User: The target is a DNA-binding transcriptional LysR family regulator from Rhizobium.

Target sequence: MADSSLKARRLGDLRAVVFGSPAYFATYGRPEHPDDLIRHQCVLRHAEGSGETWTFRIGGRRKAVRVHGRFGSDSAAATHAAVASGLGIGLTPLWQIRSLVDEGTVEVVLEDFEDSKIPIYAVWPSGKIPLAKTRLFVNELAARLKRERL

Starting minibinder: MSAREEGEEYVRELRELAEEYDLTEIDGIRLENPRAGNPFYSYGFFYKGDKYIFILVSEDIVMVLIFDPDSKSIRNLKINSVDELLEALE

Predicted structure:
């Protein structure tokens, strides 16, 4: 039973974002709708196979889009490097590529169609009462995460 | 070296420097993404009793989150060494 040994408090949500390099977009265009992704090279999060499914919010409903590409890796870092090198469009948690976005090495697209609610939790053993300063930290972190979408 | 080993090495270095830089390791709580297939490891410190620092290992990525309770933002950094983290805290 998942609740028998752990307690959790939801702190906020991480974004999963679609991203590509400026050079890729200059050559092949920017997708303006998730359905456009079928016409793009997509960098896959698995080393095997030629496709995978990405989920979007379109008109208030979730829609699964099948994407394809000639490059994939089980390594998140390798997929980020592939996207940054112009091999295609990727999907990843934003916090993993924040520095690449801030530098302009990659750009986020399709933001209006993000379906990602990737919750982040503070987690502790159910029999352990956190110290007062730790509880204060968790409260402050949760408040801050609501203002800043990671 | 794997990202987990890299993250653990940073933590060992911070523990060695803890007294010099007034770092206190956070105990008993970790940050977690409950989505299946993408667990991460987190290691937390207080810097000078007021800034919260998490070293996060997510998949094969090592990242740092810095939360300043006096600030309105959380800093998210990619570091290549503990020295870079310590410089970012100044």
């Amino acid at each position: 039973m998942a609740d028998s040994s752990l307690k959790a408090r939801r702190l906020g949500d991480l974004r999963a974002v679609v991203f590509g390099s400026p050079a890729y977009f200059a050559t092949y265009g920017r997708p303006e709708h998730p359905d456009d992704l079928i016409r793009h090279q997509c960098v896959l999060r698995h080393a095997e196979g030629s496709g995978e499914t990405w989920t979007f919010r379109i008109g208030g409903r979730r829609k699964a889009v099948r994407v394809h590409g000639r490059f994939g890796s089980d390594s998140a870092a390798a997929t980020h490097a592939a996207v940054a090198s112009g091999l295609g469009i990727g999907l990843t948690p934003l916090w993993q590529i924040r520095s690449l976005v801030d530098e302009g090495t990659v750009e986020v697209v399709l933001e209006d169609f993000e379906d990602s609610k990737i919750p982040i939790y503070a987690v502790w053993p159910s029999g352990k009462i956190p110290l007062a300063k730790t509880r204060l930290f968790v409260n402050e972190l949760a408040a801050r995460l609501k203002r800043e979408r990671l | 070296m794997s990202a987990r080993e890299e993250g653990e090495e940073y933590v060992r270095e911070l523990r060695e420097l803890a007294e010099e830089y007034d770092l206190t390791e956070i105990d008993g709580i970790r940050l977690e993404n409950p989505r299946a297939g993408n667990p991460f490891y987190s290691y937390g410190f207080f810097y000078k009793g007021d800034k919260y620092i998490f070293i996060l290992v997510s998949e094969d990525i090592v990242m740092v989150l810095i939360f300043d309770p006096d600030s309105k933002s959380i800093r998210n950094l990619k570091i290549n060494s503990v020295d870079e983290l310590l410089e970012a805290l100044e």

Reply: All structures and changes in binding described here are computed predictions, not measurements.

User: What does Arg30 to Lys do in the binder?

Reply: Arg30 makes a backbone-to-backbone hydrogen bond with the target's Val123. Predicted affinity is essentially unchanged, so the parent sequence stays. Lysine keeps the bond, which suggests that the main chain matters most here.

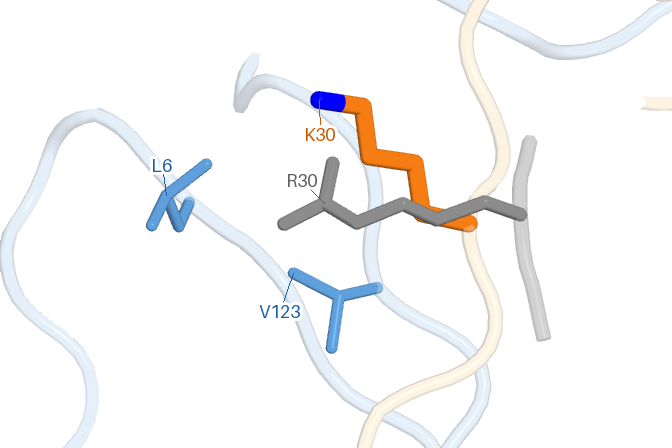
Arg30 to Lys near Leu6 and Val123, with the old side chain gray, the new one orange and target residues blue. Each close-up shows one of several predicted models, with close polar atoms joined by dashes; only those that persist from model to model count as bonds in the text.

User: What about Asp60 to Tyr?

Reply: This loop aspartate hydrogen-bonds to the target's Ser75 and the backbone of Ala76 and Ala77. The substitution is computed to be highly unfavorable, and the variant cannot be placed reliably. A small carboxylate suits the exposed backbone at a helix start, and a bulky ring probably cannot replace it.

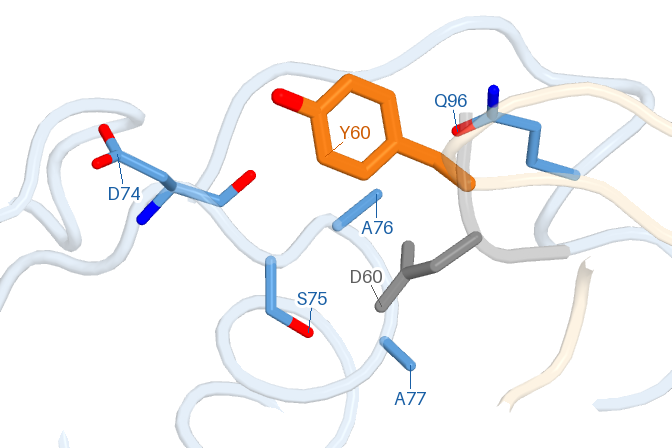
Asp60 to Tyr, overlaid on the parent's pose, near target Ser75, Ala76 and Ala77.

User: And Arg30 to Pro?

Reply: Arg30 pairs its backbone with the target's Val123. Predicted affinity decreases sharply, and no trustworthy pose emerges. Unlike lysine, proline lacks an amide hydrogen and distorts strands, so it likely breaks the pairing.

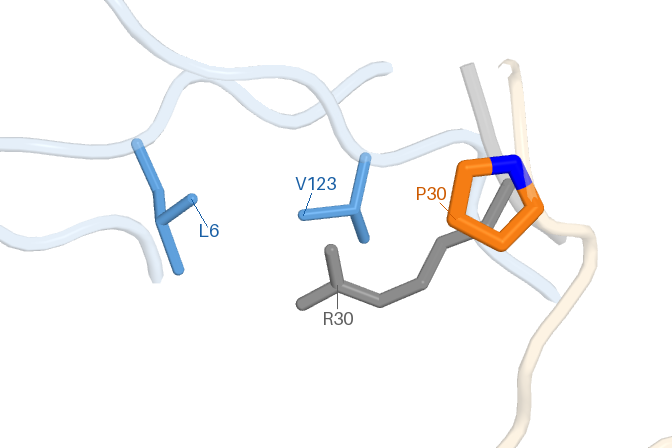
Arg30 to Pro near target Leu6 and Val123.

User: How does Glu59 to Trp with Phe67 to Leu fare?

Reply: Glu59 touches the target's Ala76 and hydrogen-bonds to Gln96, while Phe67 lies against its Phe137, Glu140 and Arg144. This variant is expected to be a weaker binder. Trp59 meets the target's Arg45 and Ala76 but drops the hydrogen bond, and Leu67 keeps the same neighbors with a smaller surface. Either could be responsible.

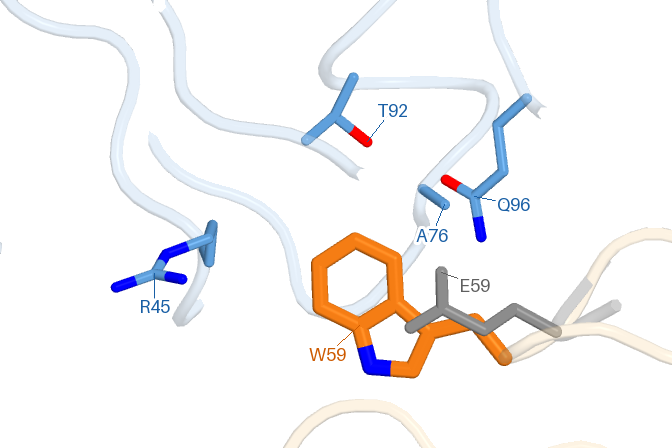
Glu59 to Trp near target Arg45, Ala76 and Gln96.

User: What happens with Asp27 to Tyr and Phe46 to Ala?

Reply: Asp27 only grazes the target's Lys128, and Phe46 rests against its Lys133. The pair is predicted to destabilize the complex severely, leaving the binding mode uncertain. Removing a large ring from a strand may undermine the binder's fold, though the tyrosine could also contribute.

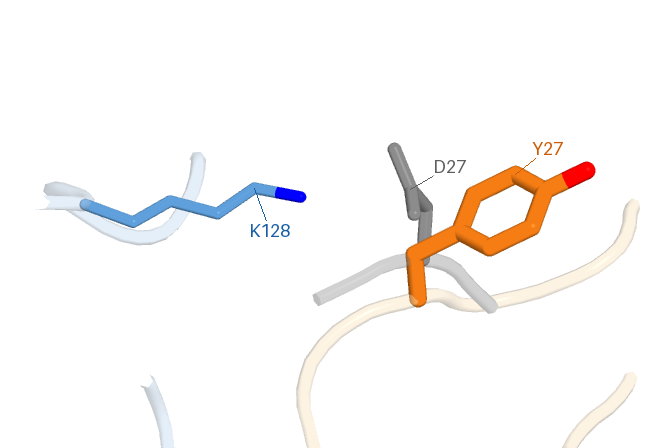
Asp27 to Tyr, overlaid on the parent's pose, near target Lys128.

User: Suppose Ser71 to Asp comes with Ser73 to Arg?

Reply: Ser71 has no persistent target contact, and Ser73 just brushes the target's Arg144. Binding is predicted to weaken greatly, with no dependable pose. Arg73 might repel Arg144, but such sparse contacts do not explain the result.

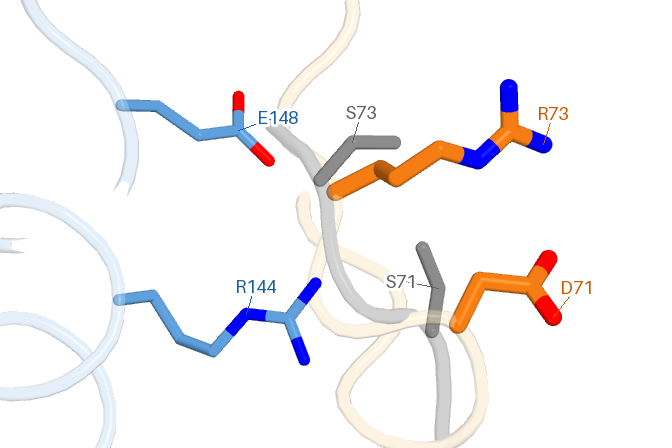
Ser73 to Arg and Ser71 to Asp, overlaid on the parent's pose, near target Arg144 and Glu148.

User: How about Arg35 to Lys and Tyr52 to Gln?

Reply: Arg35 skims the target's Pro119, and Tyr52 sits against its Phe137. The combination is computed to be very unfavorable, and its placement is unreliable. Losing the aromatic partner of Phe137 seems the likelier cause, although neither substitution is tested alone.

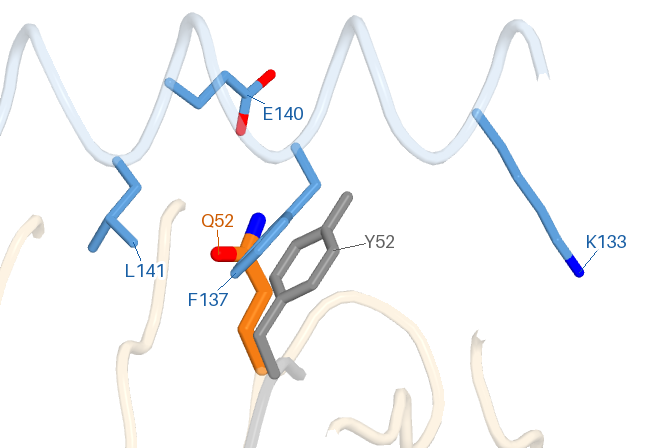
Tyr52 to Gln, overlaid on the parent's pose, near target Lys133 and Phe137.

User: What comes of Pro69 to Ser with Ile74 to Leu?

Reply: Pro69 lies in a loop with no lasting target contact, while Ile74, on a strand, touches the target's Leu141 and Arg144. Predicted affinity increases, and this variant becomes the parent sequence. Ser69 stays clear of the target, but Leu74 also reaches its Leu150, and the binder's Phe40 and Phe45 pick up target Leu14 and Phe137, respectively. Leucine may fit this hydrophobic patch better, though the serine could help indirectly.

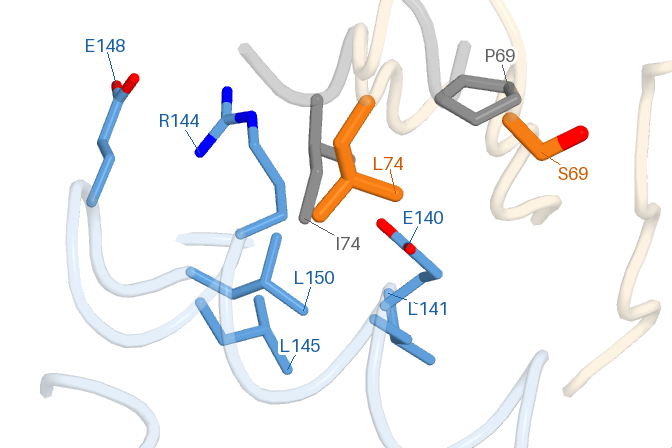
Ile74 to Leu and Pro69 to Ser, with target Leu141, Arg144 and Leu150.

User: On that parent, what does Ser58 to Gln do?

Reply: Ser58, on a strand, touches the target's Trp95 and hydrogen-bonds to Gln96. The substitution is predicted to stabilize the complex and is carried forward. Gln58 keeps that bond, adds one to Trp95 and reaches the target's Pro93. Its longer side chain apparently fills space while bringing an amide to polar partners.

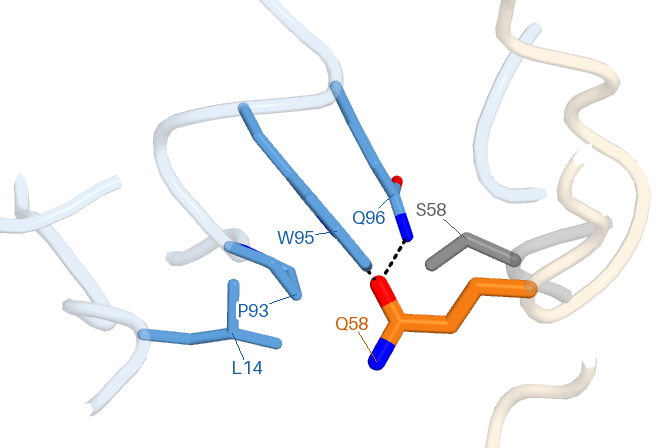
Ser58 to Gln near target Pro93, Trp95 and Gln96.

User: And Gly28 to Phe with Glu59 to His?

Reply: Gly28, in a loop, lightly touches the target's Val123, Trp124 and Pro125. In this parent, Glu59 forms a salt bridge with target Arg45 besides contacting Ala76 and Gln96. The variant is expected to be a much weaker binder. Phe28 meets the target's Lys128 and Pro130, while His59 keeps the Gln96 bond but loses the salt bridge. The missing charge, or strain from replacing a flexible glycine, may outweigh the added packing.

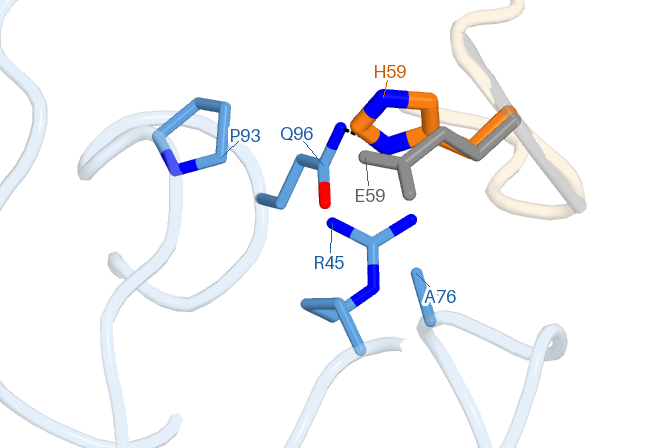
Glu59 to His near target Arg45, Ala76, Pro93 and Gln96.

User: What about Gly28 to Tyr with Phe67 to Ala?

Reply: Gly28 has only those light contacts, whereas Phe67 now covers the target's Phe137, Glu140, Leu141 and Arg144. The pair is predicted to weaken binding. Tyr28 reaches target Lys128 and Pro130, but Ala67 scarcely meets Phe137. Uncovering this helix face is a plausible cost, with the glycine's share unresolved.

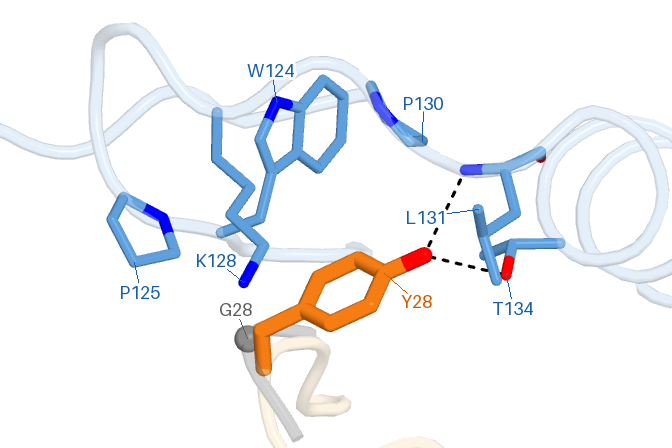
Gly28 to Tyr near target Pro125, Lys128 and Pro130.

User: How do Glu32 to Asp and Phe67 to Val behave?

Reply: Glu32 pairs its backbone with the target's Tyr121 and leans on Val123, and Phe67 spans the same helix face. Predicted affinity decreases. Asp32 keeps the pairing but loses Val123, and Val67 retains only target Phe137. Both side chains may be too short.

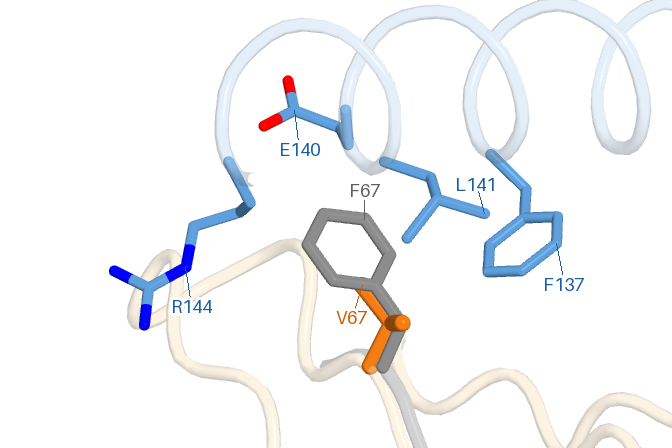
Phe67 to Val near target Phe137, Glu140, Leu141 and Arg144.

User: What if Arg30 to Lys is combined with Asn76 to Val?

Reply: Arg30 pairs with the target's Val123, while Asn76 hydrogen-bonds to the backbone of its Trp95 and touches Arg98. This is computed to be favorable, and both substitutions enter the parent sequence. Lys30 preserves the pairing, and Val76 trades the hydrogen bond for nonpolar contact with Trp95. Since Lys30 alone made little difference on the earlier parent, valine probably supplies the gain, suiting both its strand and the neighboring ring.

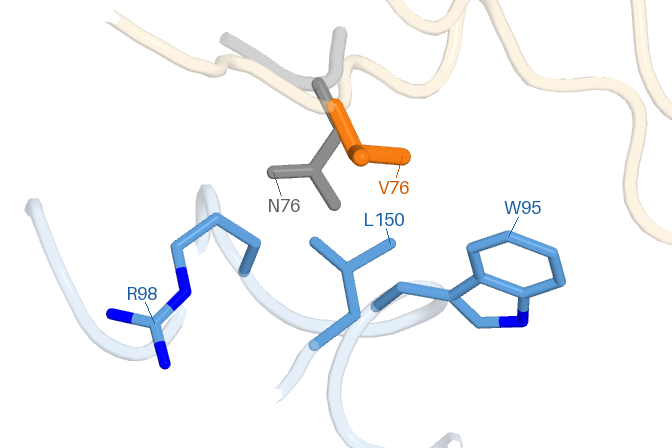
Asn76 to Val near target Trp95, Arg98 and Leu150.

User: What is the effect of Phe40 to Tyr and Lys72 to Asp?

Reply: Phe40 nestles among the target's Leu14, Trp95, Ile118 and Ile120. Lys72 makes a salt bridge with its Glu140 and a backbone hydrogen bond to Arg144. Predicted affinity hardly moves, so the parent is retained. Tyr40 loses Ile120 but hydrogen-bonds to the target backbone at Pro119 and Tyr121, while Asp72 switches to salt bridges with Arg144 and Arg147. Each may be an even trade, or their effects may cancel.

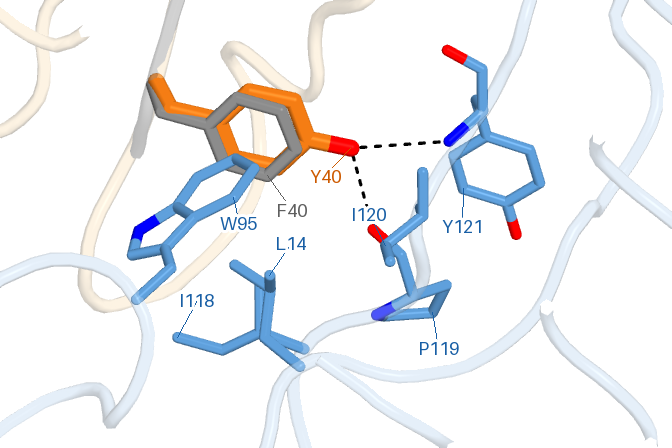
Phe40 to Tyr near target Leu14, Trp95, Pro119 and Tyr121.

User: And Glu32 to Lys with Phe40 to Pro?

Reply: Glu32 contacts the target's Tyr121 and Val123, and Phe40 fills the hydrophobic site beside its Trp95. The variant is predicted to destabilize the complex substantially. Lys32 keeps the same contacts, but Pro40 makes none that persist. Proline likely empties the site and disturbs its own strand, although the charge reversal may add to the loss.

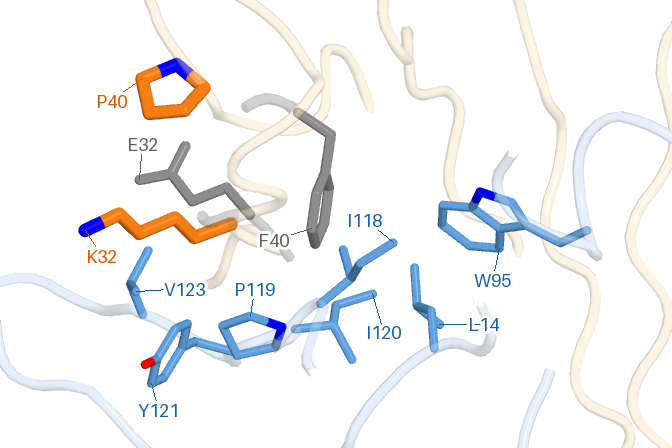
Glu32 to Lys and Phe40 to Pro near target Trp95, Ile120, Tyr121 and Val123.

User: What does Glu59 to Tyr with Lys72 to Thr give?

Reply: Glu59 touches the target's Ala76 and hydrogen-bonds to Gln96, and Lys72 engages its Glu140 and Arg144. A much weaker binder is expected. Tyr59 rests on target Ala76, Pro93 and Gln96 without the hydrogen bond, while Thr72 keeps its backbone bond but has no salt bridge. Packing apparently fails to replace these polar interactions, though the blame cannot be divided.

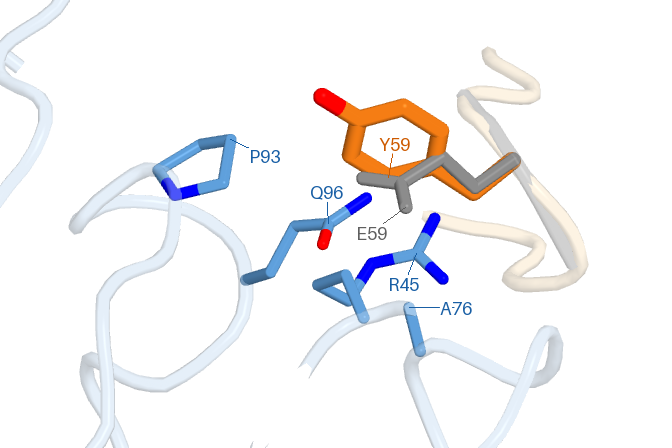
Glu59 to Tyr near target Ala76, Pro93 and Gln96.

User: How about Tyr47 to Arg and Ile61 to Thr?

Reply: Tyr47 lies along the target's Lys133, and Ile61 fits among its Ala76, Ala77, His80 and Gln96. The pair is computed to be unfavorable. Arg47 puts a positive charge beside Lys133, and Thr61 only brushes Ala76 and Gln96. Repulsion and lost packing could both contribute.

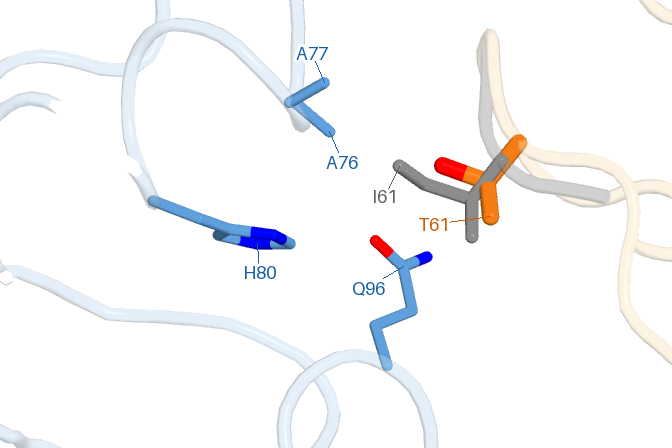
Ile61 to Thr near target Ala76, Ala77, His80 and Gln96.

User: And Arg35 to Val with Ile61 to Thr?

Reply: Arg35 has no stable target contact in this parent, and Ile61 occupies the site by the target's His80. Predicted affinity decreases steeply. Val35 stays off the target, and Thr61 again loses most of its packing. The smaller, polar threonine is a shared suspect, but the contacts do not explain why this pair fares worse.

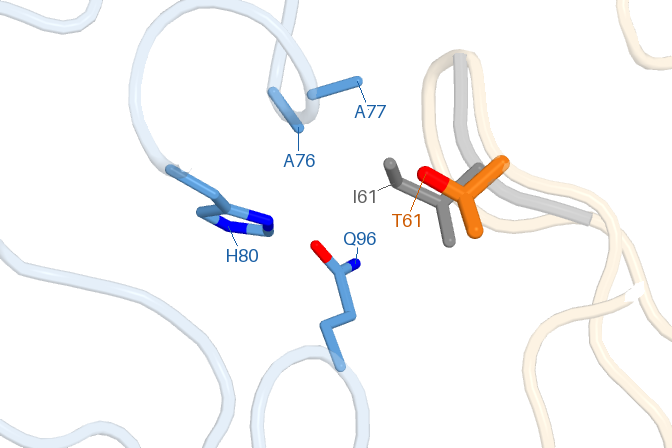
Ile61 to Thr, in the variant with Val35, near target Ala76, Ala77, His80 and Gln96.

User: Which design is best overall?

Reply: It is the current parent, carrying Arg30 to Lys, Ser58 to Gln, Pro69 to Ser, Ile74 to Leu and Asn76 to Val. It is expected to be a much stronger binder than the starting design, and its interface is modelled with confidence.

Final sequence: MSAREEGEEYVRELRELAEEYDLTEIDGIKLENPRAGNPFYSYGFFYKGDKYIFILVQEDIVMVLIFDSDSKSLRVLKINSVDELLEALE

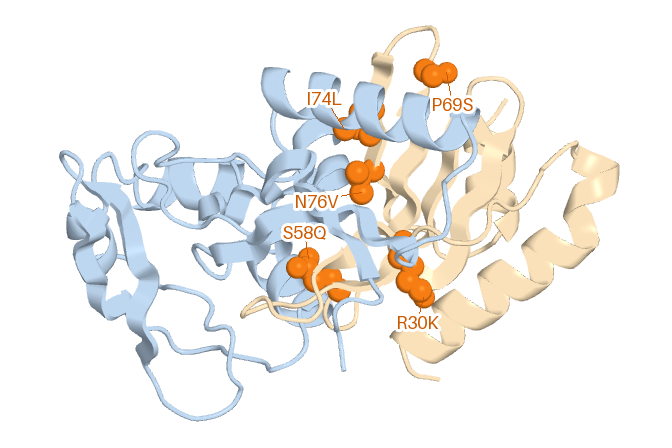
The final complex, with the target pale blue, the binder pale orange and side chains that differ from the start as orange spheres.

User: What does this target want from a binder?

Reply: The predictions favor a strand that pairs with the target's Tyr121 and Val123 through binder positions 32 and 30, with Arg or Lys serving equally at 30. Around the target's Trp95, they favor an aromatic ring at 40, glutamine at 58 and probably valine at 76. Near the target's Ser75 and Gln96, they favor aspartate at 60, glutamate at 59 and hydrophobic bulk like isoleucine at 61. Along the target helix bearing Phe137 and Leu141, they favor aromatics at 52 and 67 and leucine at 74, while 72 appears to accept either charge when it finds a salt bridge.

They disfavor proline in the contacting strands, rings at 59 or 60, smaller side chains at 46, 52, 61 or 67, and possibly rings at 28 or positive charge beside the target's Lys133. Much of this rests on paired substitutions, so the clearest lessons are those tested alone, at binder positions 30, 58 and 60.